# Edits to a minibinder against a tick PX domain-containing protein

The target is a PX domain-containing protein from Ixodidae, possibly a single domain of it.

Target sequence: MDNTTFLDVNVRNPIIHHVKGDTHTSYDISIETNNSSFTMPRSTVRRRFSEFISLKNLLKELQPSLTPPRLPSKTLLKRFDDKFIEERRSGLETFLRNVLTEPLYLSNKSLHLFIQTSLTMKEIEGVVKGTEGTYIPESKPPIVLALHDEVFDEVG

Starting binder sequence: MLEEELIKILDELAKKGNPELYDELIEALQEASPKVTKEDFLEAVRIWEESDDDGPSVFVKIVFALFESEEEAKRFVELMRALL

Computed backbone of the complex, before any changes:
């Protein structure tokens, strides 16, 4: 009976992005679930570590009576060492699994937007703090309003 | 420009997997800017650790704010490059 509901969360596939002035690692968050609270039964979205930090801070702000799980520690000088990337991957996975066991967080829209959409953390914050629902996620840029989007769409 | 150079150096040091260079960082910082204390450095690390930055950018901005002149910043970047 209770075991007909499942939620499987994995953090996978670290990728180092060599962006000038912003070299960083990102991870896939993969969800598989039959819980109807989730928009999609299967999804994968890619998030960088700073977005996890933003999520933790937002969860603490929105649920101040709770203490969010710990995130893996930061390092300046081992950021691209394979061992630390794997330790961080595992710690991020544990963080999400622990967050998803808390009913107050599981009812929080910010968590669902984080794990199943590509919205930026600024966009997520806007949605959950009462910004009206005119926000268009990462879809193709509006021609008039996003003038600098017109020239470079191939990289991302 | 000097901030970008230091970010590159910290990224290169991170790629080499140099795990414990804090003593060398403190020494370079104090050589470039003698008024900077070990406590100033440790506070910079603490502020960076509490930020949402997952790279060196916030750390670099905090450290550069400790300098009294661009000459100190340039000297620090040179000393950091020598650690590569």
């Amino acid at each position: 009976m209770d075991n007909t509901t499942f939620l499987d969360v994995n953090v996978r596939n670290p990728i180092i992005h060599h962006v000038k002035g912003d070299t960083h690692t990102s991870y896939d968050i993969s969800i598989e679930t039959n819980n109807s609270s989730f928009t999609m039964p299967r999804s994968t979205v890619r998030r960088r570590f700073s977005e996890f930090i933003s999520l933790k801070n937002l969860l603490k702000e929105l649920q101040p009576s709770l203490t969010p799980p710990r995130l893996p520690s930061k390092t300046l000088l081992k950021r691209f060492d394979d061992k630390f990337i794997e330790e961080r991957r595992s710690g991020l996975e544990t963080f999400l699994r622990n967050v998803l066991t808390e009913p107050l967080y599981l009812s929080n829209k910010s968590l669902h937007l984080f794990i199943q959409t590509s919205l930026t953390m600024k966009e997520i914050e806007g949605v959950v703090k009462g910004t009206e629902g005119t926000y268009i996620p990462e879809s193709k840029p509006p021609i008039v309003l996003a003038l600098h989007d017109e020239v470079f769409d191939e990289v991302g | 420009m000097l901030e970008e150079e230091l970010i590159k150096i910290l990224d290169e040091l991170a790629k080499k997997g140099n795990p414990e260079l804090y003593d060398e960082l403190i020494e370079a910082l104090q050589e470039a800017s003698p008024k900077v204390t070990k406590e100033d450095f440790l506070e910079a690390v603490r502020i960076w650790e509490e930020s949402d930055d997952d790279g060196p950018s916030v750390f670099v901005k905090i450290v550069f704010a400790l300098f009294e002149s661009e000459e100190e910043a340039k000297r620090f970047v040179e000393l950091m490059r020598a650690l590569l």

Every structure and outcome here reflects how a predictive model sees the interface, and none comes from an experiment.

1. The starting design is the first parent, the design to beat. What does D to Y at position 11, in the binder's first helix, do? Result: The variant ranks worse and is dropped. Binder D11 forms a salt bridge with target R79, whereas the tyrosine variant cannot be placed reliably on the target. Losing the charge pair is a plausible cause.

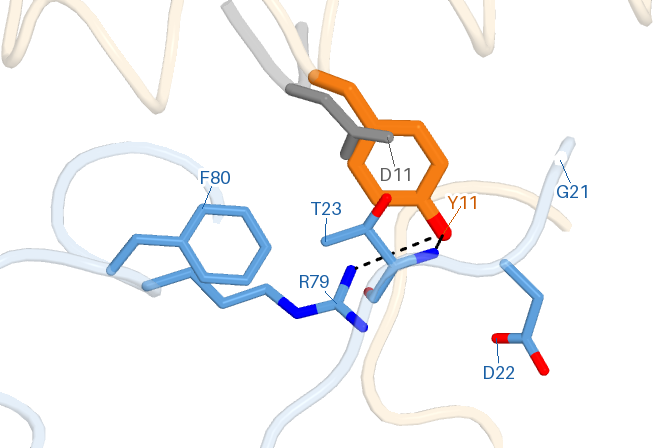
D to Y at position 11 near target T23, R79 and F80, with the old side chain gray, the new one orange and target residues blue. Only one of the repeated predictions is pictured each time, with dashes for its possible hydrogen bonds; a bond that most other predictions lack is treated as absent in the text.

2. How does D to E at position 11 compare with the parent? Result: Predicted binding is reduced, so D11 stays. Glutamate could in principle pair with target R79, yet no dependable binding arrangement emerges. This suggests that side-chain length matters as well as charge.

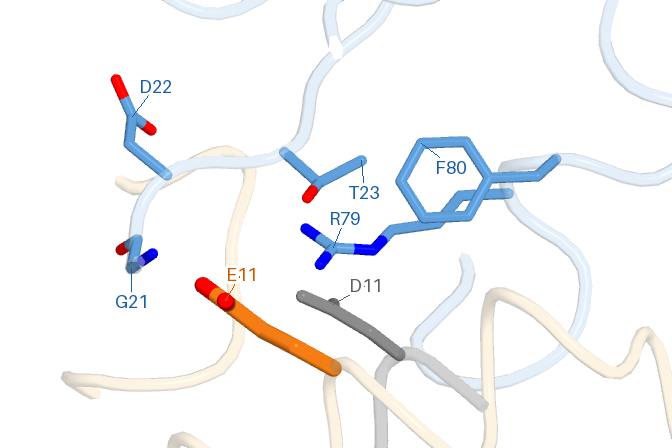
D to E at position 11, with target G21, D22, T23, R79 and F80.

3. What follows from W to I at position 48, in the binder's third helix? Result: Computed binding goes down, and the parent stands. Binder W48 lies against target K74, T75 and L76, and its backbone hydrogen-bonds to K74. The variant's placement is uncertain, perhaps because a short, branched side chain cannot cover that stretch of loop.

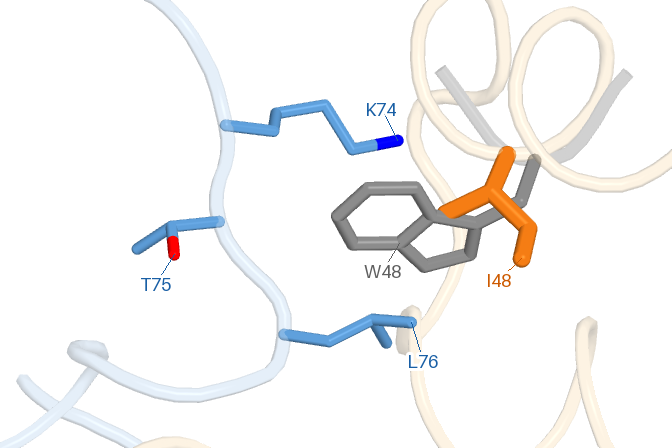
W to I at position 48, with the variant laid onto the parent's pose beside target K74, T75 and L76.

4. How does W to F at position 48 fare? Result: It ranks worse and is set aside. Phenylalanine is still aromatic, but the model finds no convincing way to dock the variant. Target K74, T75 and L76 may need the broader face of tryptophan's double ring.

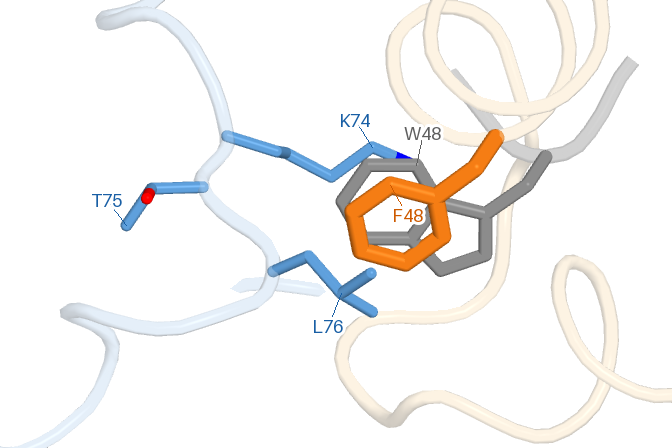
W to F at position 48, beside target K74, T75 and L76.

5. What is the effect of A to D at position 14, in the binder's first helix? Result: Predicted affinity falls, and alanine is kept. Binder A14 nestles against target L77, R79 and F80, while the variant has no well-defined placement. A larger, charged group probably suits this partly hydrophobic spot poorly.

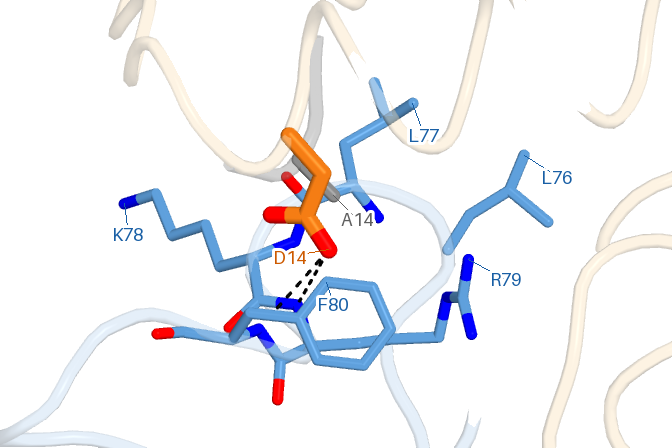
A to D at position 14, with the target loop from L76 to F80.

6. Does D to R at position 11 help or hurt? Result: The modelled interface deteriorates, and the edit is discarded. A positive side chain replaces the acidic partner of target R79, so repulsion is a reasonable guess, though the predicted complex is too uncertain to show it.

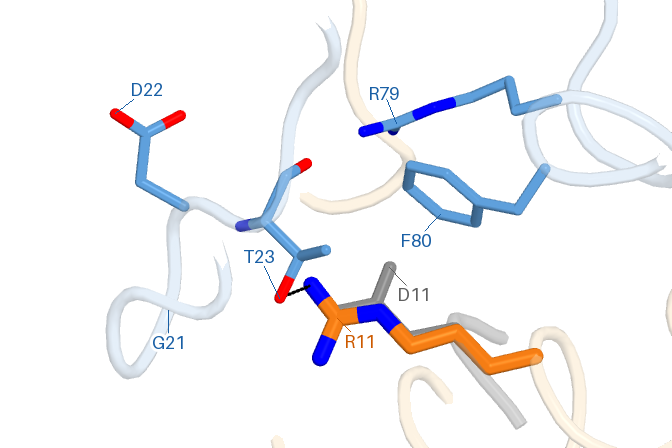
D to R at position 11, near target D22, T23 and R79.

7. What happens with K to L at position 15, in the binder's first helix? Result: The variant ranks far better and becomes the parent. Binder K15 touches only target F80, whereas L15 also reaches H18 and T23. Binder D11 gains contact with target T23 and a hydrogen bond to its backbone, while binder P19 loses target K78. Leucine's nonpolar surface seems to seat the helix against both target loops.

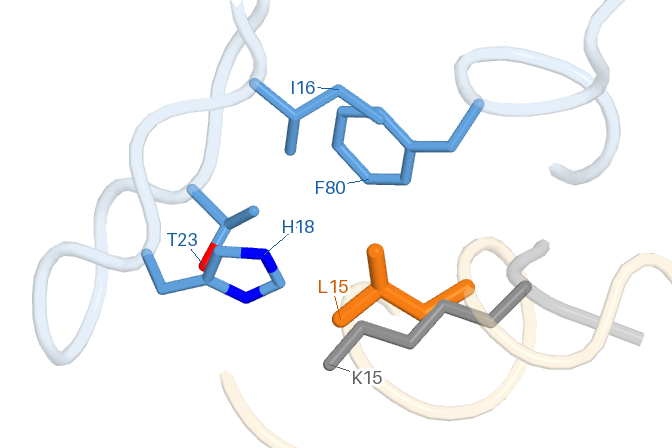
K to L at position 15, among target I16, H18, T23 and F80.

8. On this new parent, what does A to G at position 14 do? Result: Computed binding drops sharply, so A14 remains. Its methyl group rests on target L77 and F80, and without it the binder has no trustworthy position. Glycine may both leave a gap and loosen the helix.

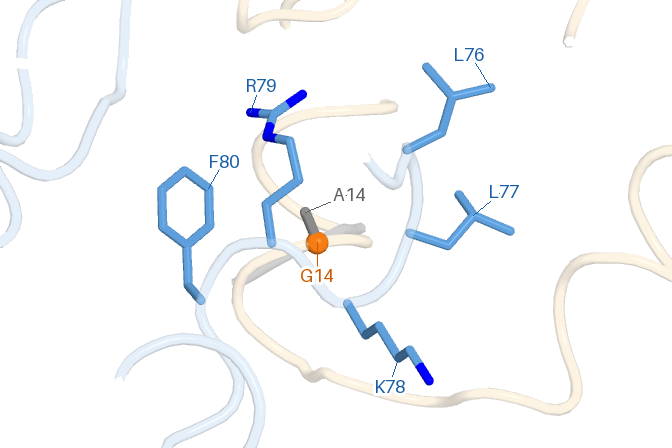
A to G at position 14, with target residues L76 to F80.

9. How does A to D at position 14 fare now that binder L15 is present? Result: It ranks far worse and is rejected. Aspartate keeps alanine's contacts with target L77 and F80, adds R79, and hydrogen-bonds to the backbone of L77, K78 and R79. Binder P19 regains target K78, but binder L15 loses target T23 and binder D52 loses target I53. The new bonds may not repay the cost of burying a charge and shifting the fit.

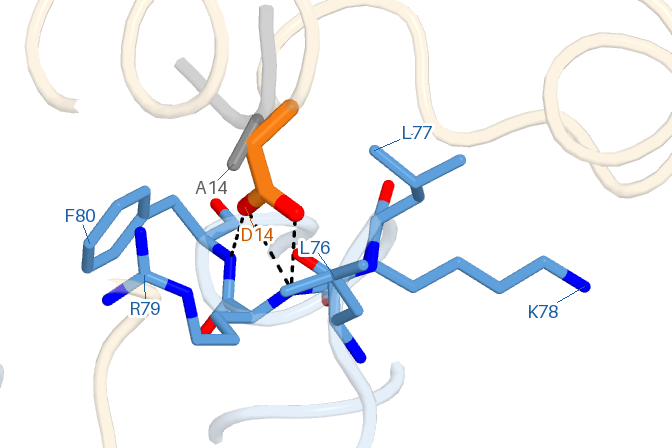
A to D at position 14, beside target L77, K78, R79 and F80.

10. What comes of W to Q at position 48? Result: Predicted binding is greatly reduced, and W48 stays. Glutamine only grazes target K74 and L76, where tryptophan covers these and T75. Binder E49 now meets target K74, but binder S51 loses a hydrogen bond to it. As with isoleucine and phenylalanine, the missing large ring is the likely problem.

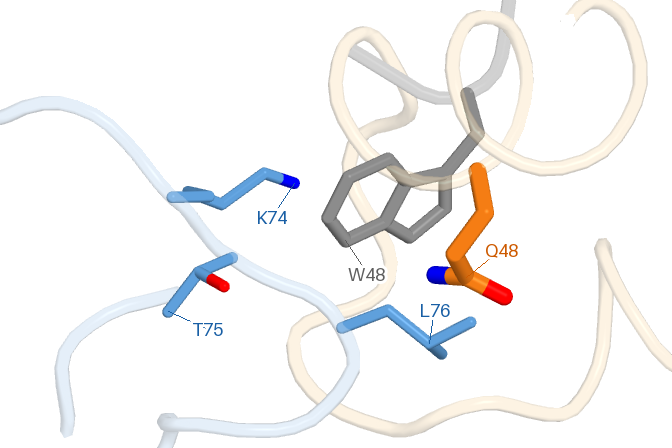
W to Q at position 48, with target K74, T75 and L76.

11. What does L to M at position 13, in the binder's first helix, do? Result: Predicted binding is essentially unchanged, and the parent is retained. Leucine only brushes target L77, while the longer methionine settles against it. The added contact brings no evident benefit.

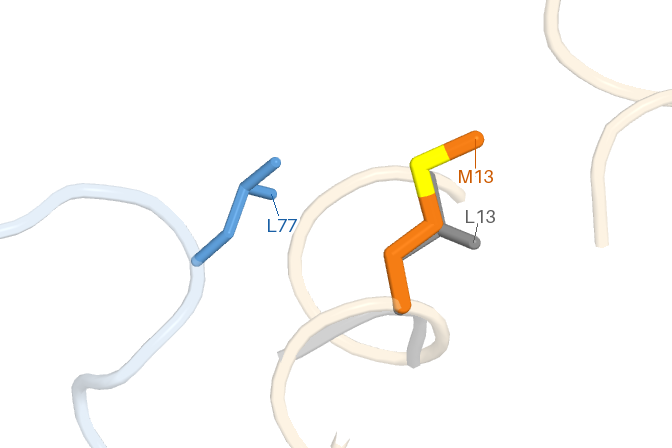
L to M at position 13, next to target L77.

12. How does K to E at position 8, also in the first helix, compare? Result: Predicted affinity rises, and this variant becomes the parent. Binder K8 has no consistent partner, but E8 lies against target K20. Swapping a positive charge for a negative one beside a lysine plausibly helps, although no salt bridge is seen.

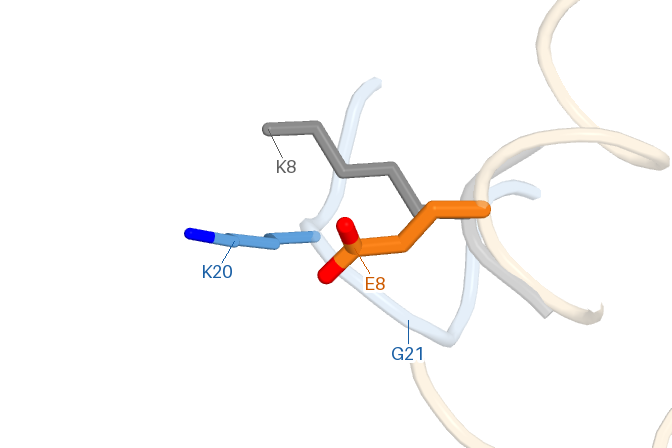
K to E at position 8, near target K20 and G21.

13. With binder E8 in place, what does L to K at position 15 do? Result: The variant ranks worse, so L15 is kept. Lysine here touches target H18, T23 and F80, just as leucine does, and binder P56 gains contact with target R79. The contacts alone do not explain the decline; the site may simply prefer an uncharged, hydrophobic occupant.

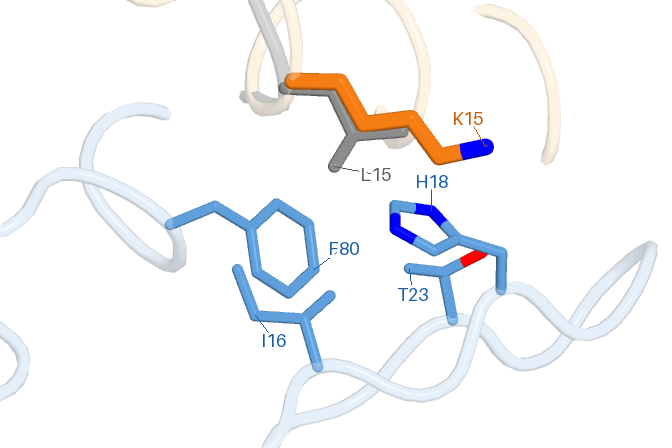
L to K at position 15, among target I16, H18, T23 and F80.

14. What is the effect of D to S at position 54, in a binder loop? Result: Computed binding goes down, and the parent stands. Binder D54 forms a salt bridge with target R48 and hydrogen-bonds to the backbone and side chain of target S50. Serine still touches target F49 and S50 but makes none of those bonds, and binder S51 loses a hydrogen bond to target K74. The carboxylate appears to anchor this loop.

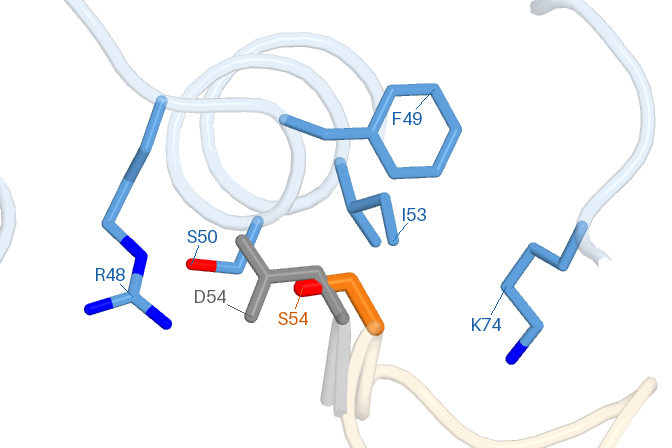
D to S at position 54, with target R48, F49, S50, I53 and K74.

15. What happens with D to P at position 11? Result: The modelled interface deteriorates badly, and the edit is dropped. Binder D11 links target R79 with the backbone of target T23, whereas the proline variant has no reliable docking. Proline lacks the carboxylate for those bonds and probably distorts the helix too.

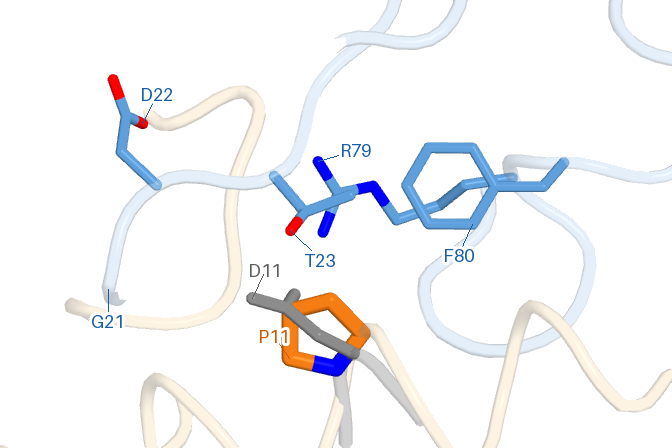
D to P at position 11, near target G21, T23 and R79.

16. How does D to E at position 11 fare on the current parent? Result: Predicted affinity falls, so D11 remains. Glutamate hydrogen-bonds to the backbone of target G21, D22 and T23 and to the T23 side chain. However, the salt bridge to target R79 is gone, and binder L15 loses target T23. The shorter aspartate seems better sized to engage both target loops at once.

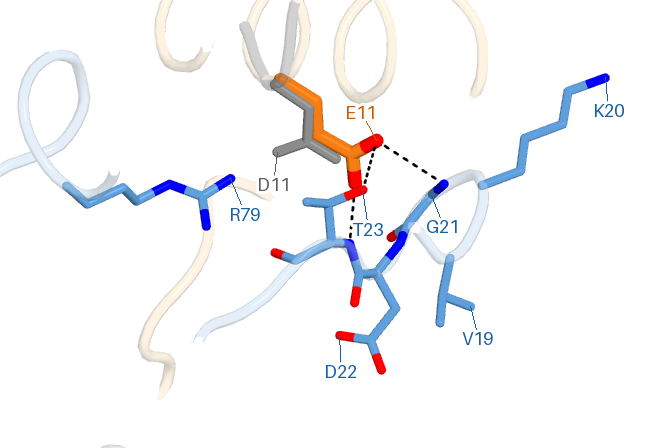
D to E at position 11, with target residues V19 to T23 and R79.

17. What does Y to A at position 22, in the binder's second helix, do? Result: Predicted binding is improved, and the edit is carried forward. Binder Y22 presses against target L77, which alanine scarcely reaches, and binder A14 also loses its contact with L77. These losses do not explain the gain, though removing a bulky ring might ease crowding.

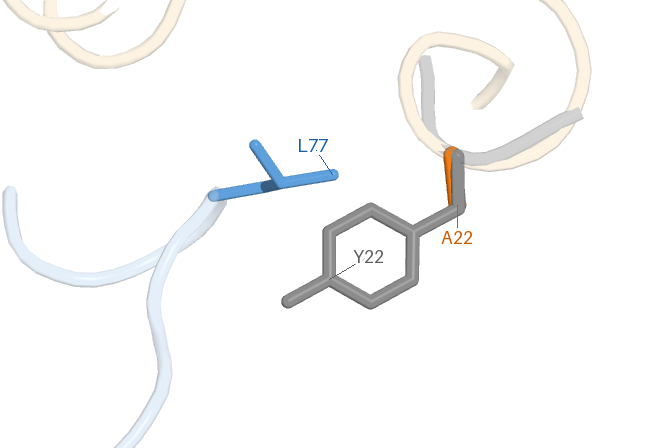
Y to A at position 22 beside target L77, with the old binder laid onto the new pose.

The best design overall is variant 17, which ranks far better than the start and has a confidently predicted interface. It carries K to E at position 8, K to L at position 15 and Y to A at position 22.

Final binder sequence: MLEEELIEILDELALKGNPELADELIEALQEASPKVTKEDFLEAVRIWEESDDDGPSVFVKIVFALFESEEEAKRFVELMRALL

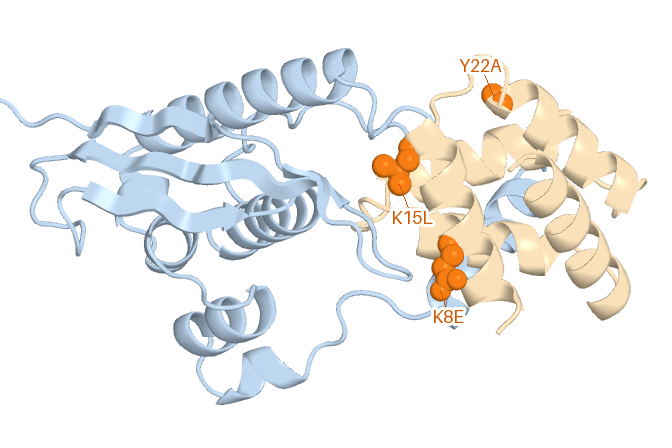
The whole final complex, with the target pale blue, the binder pale orange and the side chains that differ from the start as orange spheres.

Against this target, the predictions favor well-placed acidic residues on the binder: aspartate at position 11 between target T23 and R79, aspartate at 54 against target R48 and S50, and glutamate at 8 beside target K20. They also favor nonpolar side chains of particular sizes: alanine at 14 against target F80, leucine at 15 across target H18, T23 and F80, and tryptophan at 48 along target K74 to L76. Alanine is preferred to tyrosine at binder position 22, with binder L21 and L25 contacting target L77 in the final model.

The predictions disfavor lysine at binder positions 8 and 15, glycine or aspartate at 14, smaller side chains at 48, serine at 54, and every replacement tried at 11, even glutamate. Extra hydrogen bonds to the target's backbone do not by themselves improve predicted binding.